Changes to a nanobody against a TonB-dependent receptor plug domain

The target is a TonB-dependent receptor plug domain-containing protein from a Gemmatimonadales bacterium.

Target sequence: MRVRAQLAMLAGLLVLSACAASSQAGGPARDRNRITAAEMEAVNARTAMDAVRRLRSSWLRGVGGARPVVYVDNIRMGGLEVLERMAVEDISELRFMSGPDATTRYGTGHMGGAILVSTKR

Starting nanobody, numbered sequentially along the chain: QVKLQESGGGLVQPGESLTLSCAVSVRISSVPYNGWYRQAPGKQREMVASINSAGTTDYLDSVKGRFTVSRDNTKNTVKLQMNSLKPEDTAIYYCNAQLRRGPGYKNYWGQGTQVTVSS

A model of the two together, with the target as the first chain:
């Protein structure tokens, strides 16, 4: 009897935990210039490129043939190929910076904007 | 556990050349990507040159034609030949290795070597 009551309480707690996780799906409006680790996990992305393609494909379009420059933890790493090498499990977030904003921050060569990768510590 | 050690930095005049070398603690033929990065005072660290296991190279636009990256599998080193050096090339130069971890790659860094081109 005590063991069955404990198992029922544990099963009830697991069900409540599942319901709580489900209710988080209706959170606040997402930022078009940000991808969170939770968003990347929700779509089963494997790499940063997978995540951007599935969640924010417009970031990849570029402007006038210019593609975004990729920064990892404030290091300018190169072009979009860098995203193919970044595993989602190592990333806390991705951000996009428009061409004008990236040019103000980083100087010329950012017409296509920038993609900023933040890694987990 | 991957260790990278740069050498060959120094003070030079504009127009001179330097060769940077980086000793890698793991078998370099097993390293998918190597590169050289630099950081000038008050600026972000930036990729200068990269080389993959197939020998394909890529360069920052401002150094194309002046800098050459190479790997020596026998000596287990990555090299950066820097020709026609300019004051704007003054920076700490870092060796990089990227090794496979799961679906992606992990970056490993050296401690850096100073290159100063007098103005």
């Amino acid at each position: 009897m005590r063991v069955r009551a404990q198992l029922a309480m544990l099963a009830g707690l697991l069900v409540l935990s599942a319901c709580a996780a489900s209710s988080q799906a209706g959170g606040p409006a997402r930022d078009r210039n940000r991808i969170t680790a939770a968003e990347m996990e929700a779509v089963n992305a494997r790499t940063a490129m997978d995540a951007v393609r599935r969640l924010r494909s417009s970031w990849l379009r570029g402007v006038g043939g210019a593609r975004p420059v990729v920064y990892v933890d404030n290091i300018r790493m190169g072009g979009l190929e860098v995203l193919e090498r970044m595993a989602v499990e190592d990333i806390s977030e991705l951000r996009f910076m428009s061409g004008p904003d990236a040019t103000t921050r980083y100087g010329t060569g950012h017409m296509g904007g920038a993609i900023l990768v933040s890694t987990k510590r | 556990q991957v260790k990278l050690q740069e050498s060959g930095g120094g003070l030079v005049q504009p127009g001179e050349s330097l060769t940077l070398s980086c000793a890698v603690s793991v078998r370099i033929s097993s390293v998918p990507y190597n590169g050289w990065y630099r950081q000038a005072p008050g600026k972000q660290r930036e990729m200068v040159a990269s080389i993959n296991s197939a020998g394909t190279t890529d360069y920052l636009d401002s150094v194309k034609g002046r800098f050459t990256v190479s790997r020596d599998n026998t000596k287990n080193t990555v090299k950066l030949q820097m020709n026609s050096l300019k004051p704007e090339d003054t920076a700490i130069y870092y060796c990089n290795a990227q090794l496979r971890r799961g679906p992606g790659y992990k970056n490993y860094w050296g401690q850096g070597t100073q290159v100063t081109v007098s103005s």

All structures and effects on binding described here are computed predictions, not measurements.

Round 1. Y105L is predicted to be strongly deleterious relative to the starting design, which serves as the template. In the nanobody's CDR3, Y105 rests against the target's helical residue R85 and forms a backbone-to-backbone hydrogen bond with it. Leucine still lies against R85, but the hydrogen bond disappears and the pose shifts. A side chain can disturb a backbone bond by altering how its loop sits, which may be the cost here. The change is dropped.

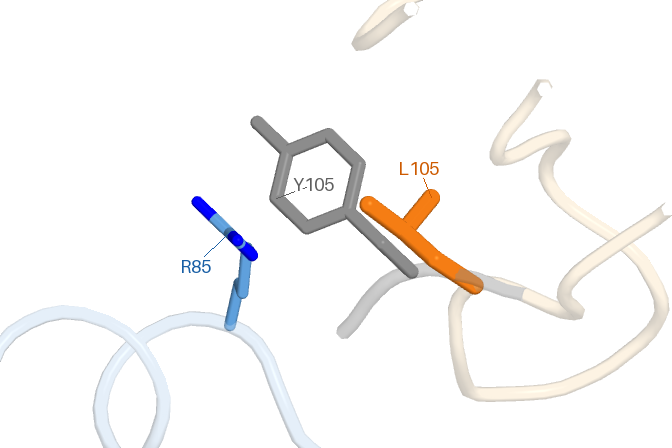
Y105L beside target R85, with the old side chain in gray, the new one in orange and target residues in blue. Throughout, dashed lines are the polar contacts of just the one model drawn; the discussion ignores those that don't recur across predictions.

Round 2. Q98D + P103F, both in CDR3, is also predicted to be strongly deleterious. In the template, Q98 hydrogen-bonds to target R85, and P103 sits against target A87 and E89. The variant cannot be placed reliably, so its contacts are unknown. Aspartate complements arginine in charge but may be too short, while replacing proline removes a constraint on the loop. Either could be responsible, and neither is kept.

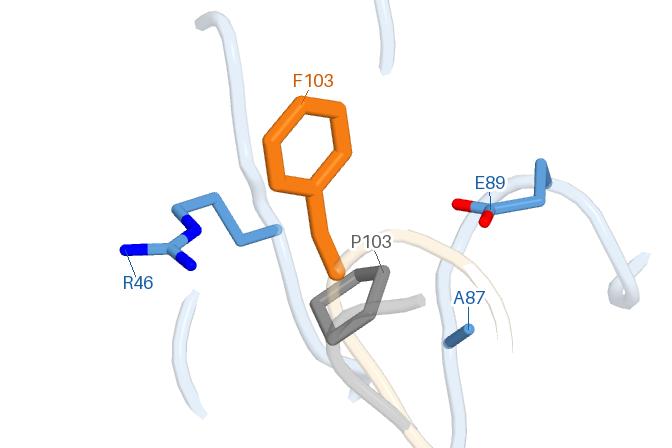
P103F with target R46, A87 and E89.

Round 3. For Q98L alone, the prediction is strongly deleterious. Leucine is close to glutamine in size, but its side chain cannot make the hydrogen bond to target R85, and no dependable binding pose emerges. This suggests that position 98 needs a polar group able to reach the arginine. Q98 stays.

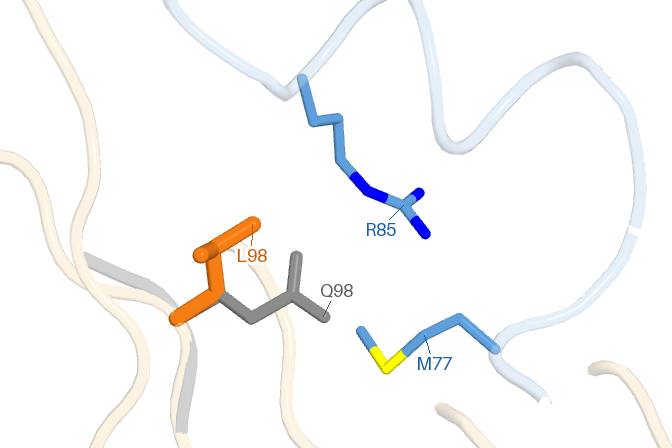
Q98L laid onto the template's pose, near target M77 and R85.

Round 4. R101H + P103Y is predicted to be beneficial. In CDR3, R101 has no stable contact with the target, whereas H101 hydrogen-bonds to target D90. Position 103 trades proline's contacts with target A87 and E89 for tyrosine packing against R46, in a target loop. Aromatic rings often sit well along an arginine side chain. Either new contact could account for the gain, and both changes enter the template.

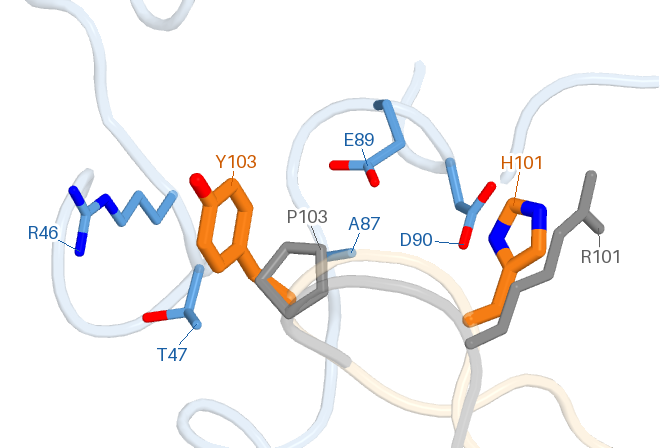
R101H + P103Y among target R46, T47, A87, E89 and D90.

Round 5. A strongly deleterious effect is predicted for Y103G + Y105F + N107S. Glycine removes the ring that lies against target R46 and probably loosens CDR3. Phenylalanine takes the hydroxyl from the residue beside target R85, and serine shortens N107, which only grazes target M77. The variant has no reliable pose, and the loss cannot be assigned to any one change. The template stands.

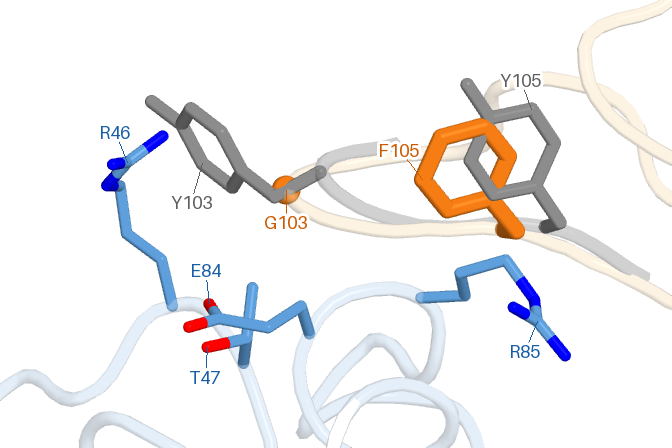
Y103G + Y105F with target R46, T47, E84 and R85.

Round 6. G102L + Y103F is predicted to be strongly deleterious. The nanobody's G102 only brushes target E89, while leucine packs against it, and F103 retains tyrosine's contact with target R46. These contacts do not explain the loss. The loop may need glycine's flexibility, or the tyrosine hydroxyl may matter. Both changes are discarded.

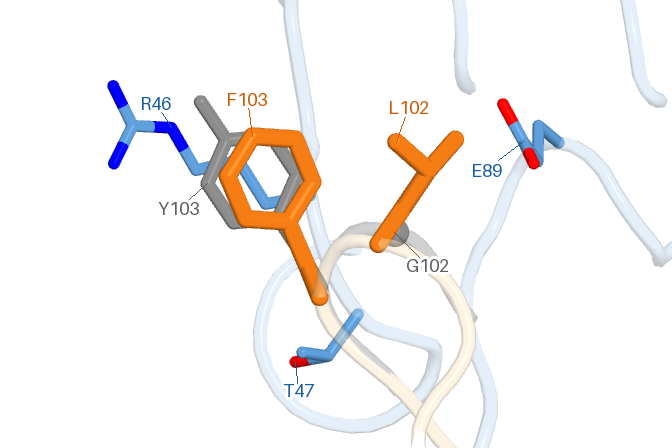
G102L + Y103F next to target R46, T47 and E89.

Round 7. D58N + H101E + Y105F comes out as strongly deleterious in the prediction. In CDR2, D58 lies near the similarly charged target E81, so a neutral asparagine should ease repulsion. H101E does the reverse, putting a negative charge where histidine bonds to target D90. That is a plausible cause, but Y105F also alters the residue against target R85, and there is no trustworthy pose to inspect. None is carried forward.

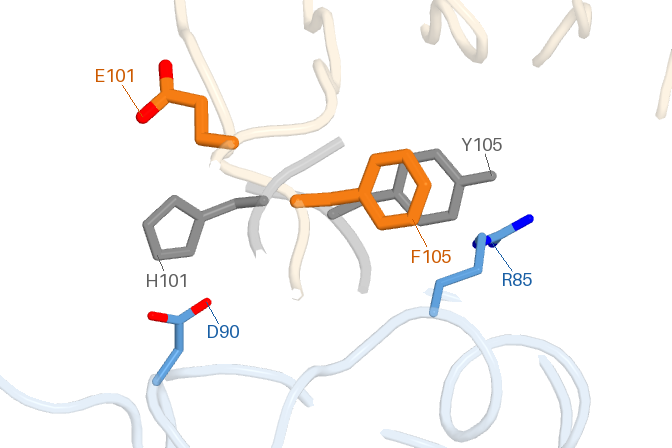
H101E + Y105F laid onto the template's pose, with target R85 and D90.

Round 8. Y105N is predicted to be neutral. Asparagine gives up the packing against target R85 but keeps the backbone hydrogen bond, and the nanobody's H101 now touches and hydrogen-bonds to target E89. Leucine in round 1 kept the packing and lost the bond. The comparison suggests that the backbone bond matters more than the ring, although the new H101 contacts may be compensating. The template retains Y105.

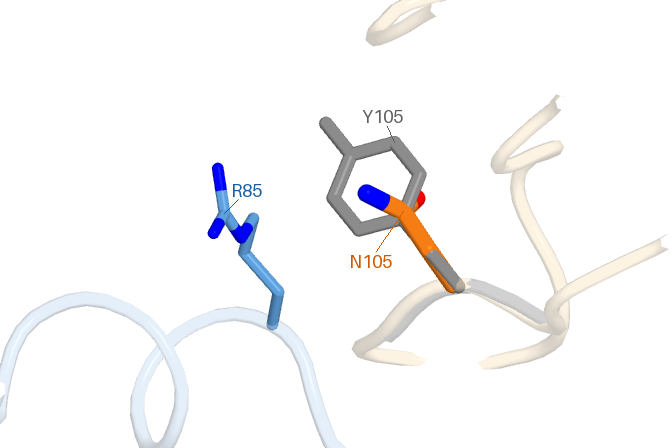
Y105N beside target R85.

Round 9. The predicted effect of Y33R + Q98E + K106R is beneficial. E98 replaces glutamine's hydrogen bond to target R85 with a salt bridge and packs against it, offering the same reach with a complementary charge. K106, paired with target D90 in the starting design, has no steady contact in the current template. R106 rests against D90 and restores the salt bridge. In CDR1, R33 packs against R85 as tyrosine did, but brings a like charge close to it. The salt bridges are the likelier source of the gain, though no change is tested alone. All three join the template.

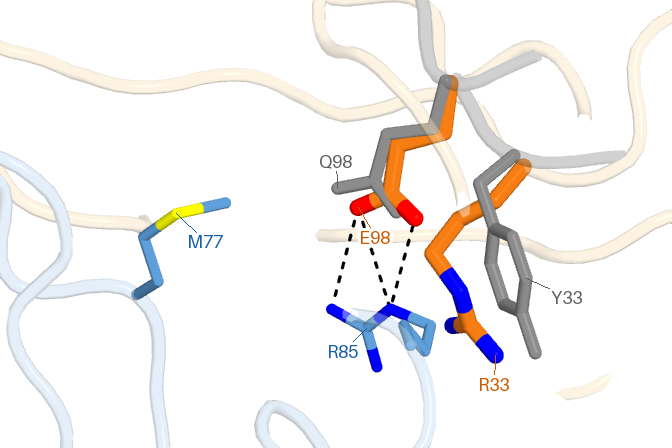
Y33R + Q98E with target M77 and R85.

Round 10. R33Q + Y103N is predicted to be deleterious. Glutamine removes the like charge beside target R85 but hardly reaches that residue. N103 still contacts target R46, though with a small amide in place of a broad ring. Reduced packing at either site may outweigh any relief from repulsion. R33 and Y103 remain.

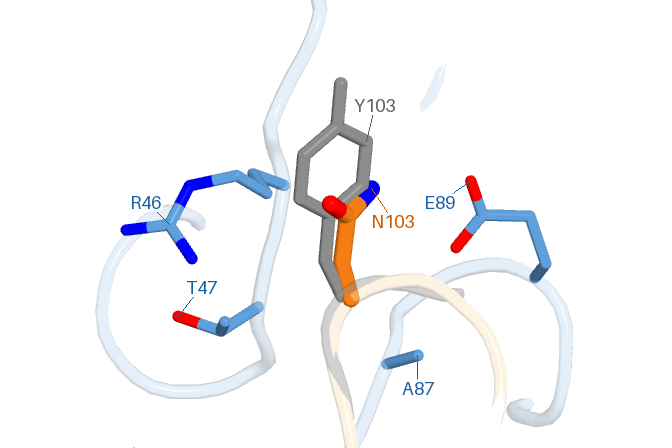
Y103N near target R46, T47, A87 and E89.

Round 11. With G104E, the prediction is strongly deleterious. This CDR3 glycine lightly touches target R85, M86 and A87, and the glutamate variant finds no convincing pose. The loop may pass too close to the target for a side chain to fit, or may need a backbone shape that favors glycine. G104 is retained.

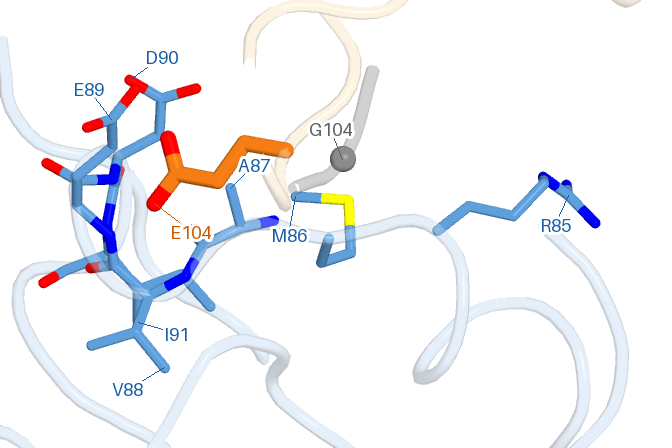
G104E laid onto the template's pose, along target residues R85 to I91.

Round 12. Y105V is predicted to be beneficial. Valine preserves both the backbone hydrogen bond and the packing with target R85. The nanobody's framework residue W109 gains contact with target M77, while E98 stops packing against R85 but keeps its salt bridge. Valine branches next to the backbone and favors an extended conformation, so it may support the bond in a way that leucine, tried on an earlier template, did not. V105 goes into the template.

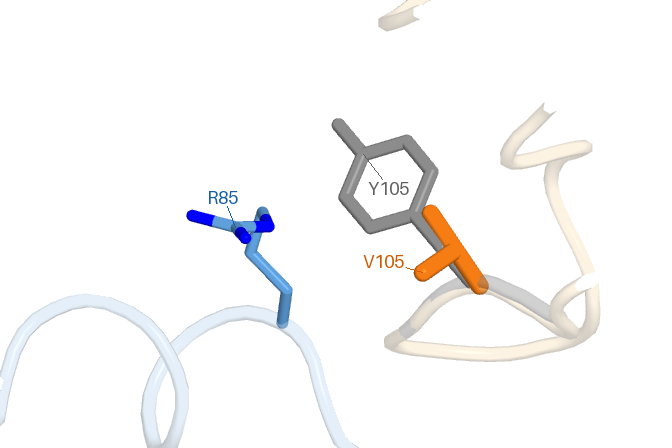
Y105V beside target R85.

Round 13. V31I, in CDR1, is neutral in the prediction. Neither valine nor isoleucine makes a lasting contact with the target, which fits the lack of effect from one extra methylene group. The template keeps V31.

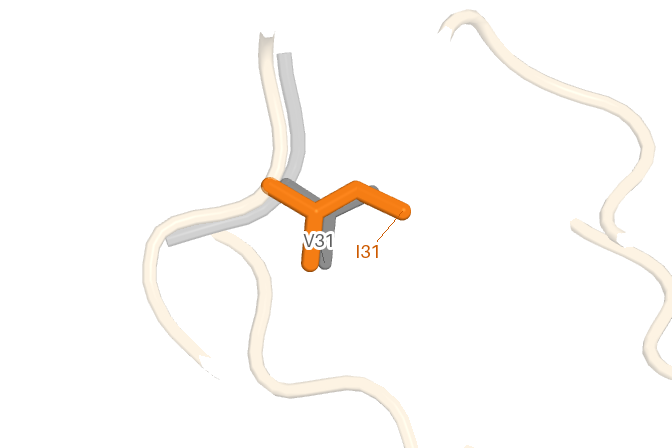
V31I, with no target residue close enough to be drawn.

Round 14. D58I + V105I + R106D is predicted to be strongly deleterious. I58 removes the negative charge near target E81, and I105 slightly enlarges the side chain against target R85. D106 replaces the salt-bridge partner of target D90 with another acid. The charge reversal is the most obvious suspect, but the variant has no reliable pose and the effects cannot be separated. All three are dropped.

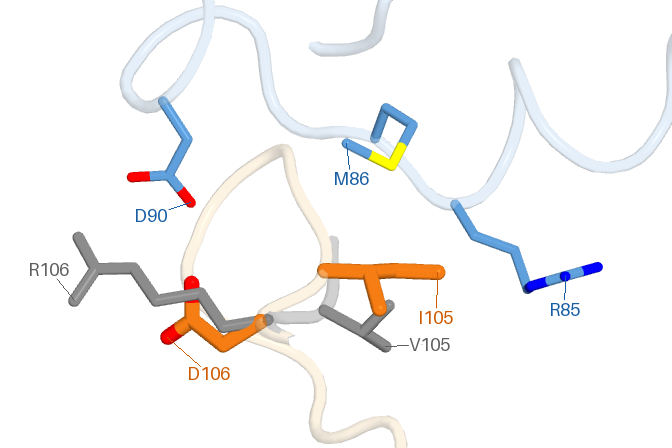
V105I + R106D laid onto the template's pose, with target R85, M86 and D90.

Round 15. On its own, R106Y has a strongly deleterious predicted effect. Tyrosine is large and can donate a hydrogen bond, but it cannot form arginine's salt bridge with target D90, and the variant is not placed with confidence. Together with round 14, this points to a need for positive charge here. R106 stays.

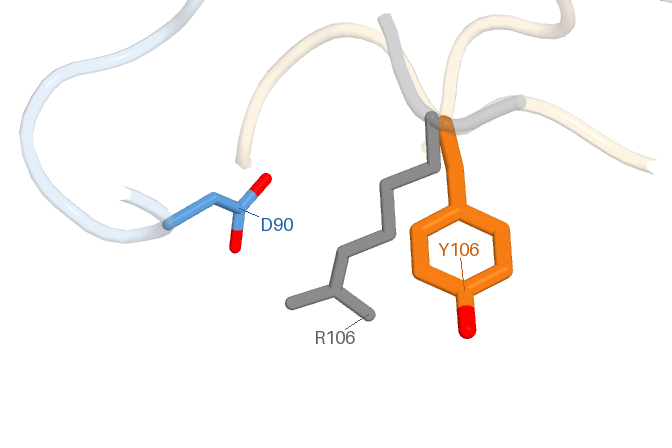
R106Y laid onto the template's pose, beside target D90.

Round 16. G104R is predicted to be strongly deleterious. Glycine only skims target R85 and A87, whereas arginine packs against target D90. However, the nanobody's V105 loses its backbone hydrogen bond to R85, and W109 loses contact with target M77. Since both an acidic and a basic residue are disfavored at 104, room or backbone geometry probably matters more than charge. The template is unchanged.

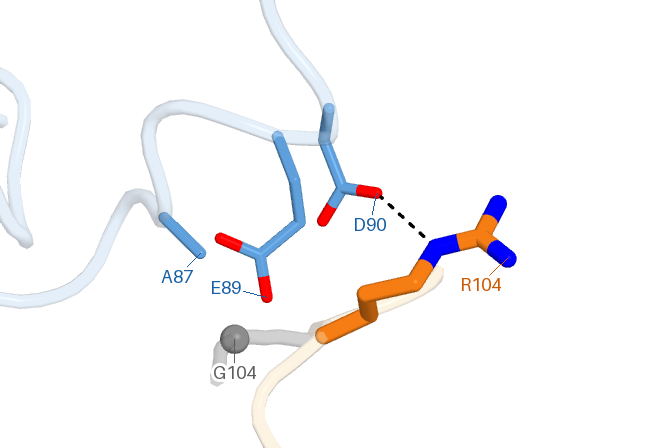
G104R with target A87, E89 and D90, with the template laid onto the variant's pose.

The best design is the template from round 12, carrying Y33R + Q98E + R101H + P103Y + Y105V + K106R. It is predicted to bind far better than the starting nanobody, and its modelled interface is confident.

Final sequence: QVKLQESGGGLVQPGESLTLSCAVSVRISSVPRNGWYRQAPGKQREMVASINSAGTTDYLDSVKGRFTVSRDNTKNTVKLQMNSLKPEDTAIYYCNAELRHGYGVRNYWGQGTQVTVSS

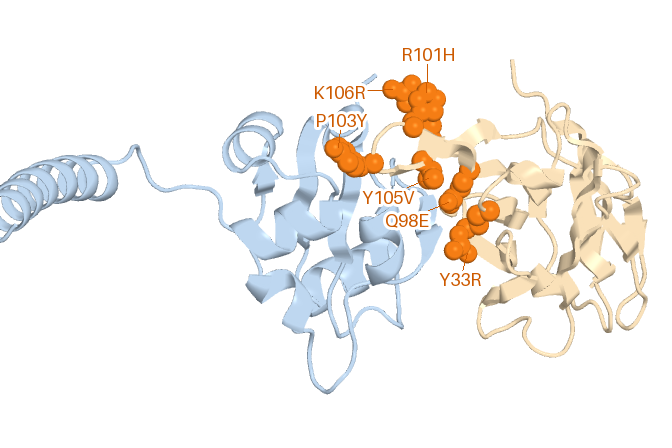
The final complex, with the target in pale blue, the nanobody in pale orange and side chains that differ from the start as orange spheres.

The predictions favor a binder that holds the target's strand from I75 to M77 with its framework and the region from R85 to D90 with CDR3. Nanobody Y37 and W109 cover target I75 and M77, R45 and M47 make backbone hydrogen bonds to target R76, and E46 packs against R76. Nanobody Q44 lies against target N74 and Y106. These framework positions were never varied, so their importance is inferred from contacts alone.

Around target R85, the favored residues are a polar one with enough reach at 98, glutamate in the best design, and one at 105 that preserves the backbone hydrogen bond, with valine preferred. Target D90 favors a positive partner at 106, and target R46 appears to suit tyrosine at 103. Support for R33 and H101 is weaker: both arrived with other changes, and H101 has no steady contact in the final model. Nanobody D58 remains near target E81, and removing its charge was never tested alone.

The predictions argue against replacing G104, against leucine at 98 or 105, and against giving up the positive charge at 106. Combinations that replace G102 or put an acid near target D90 also fare poorly. A new contact appears to be a poor trade when it costs the backbone bond to target R85.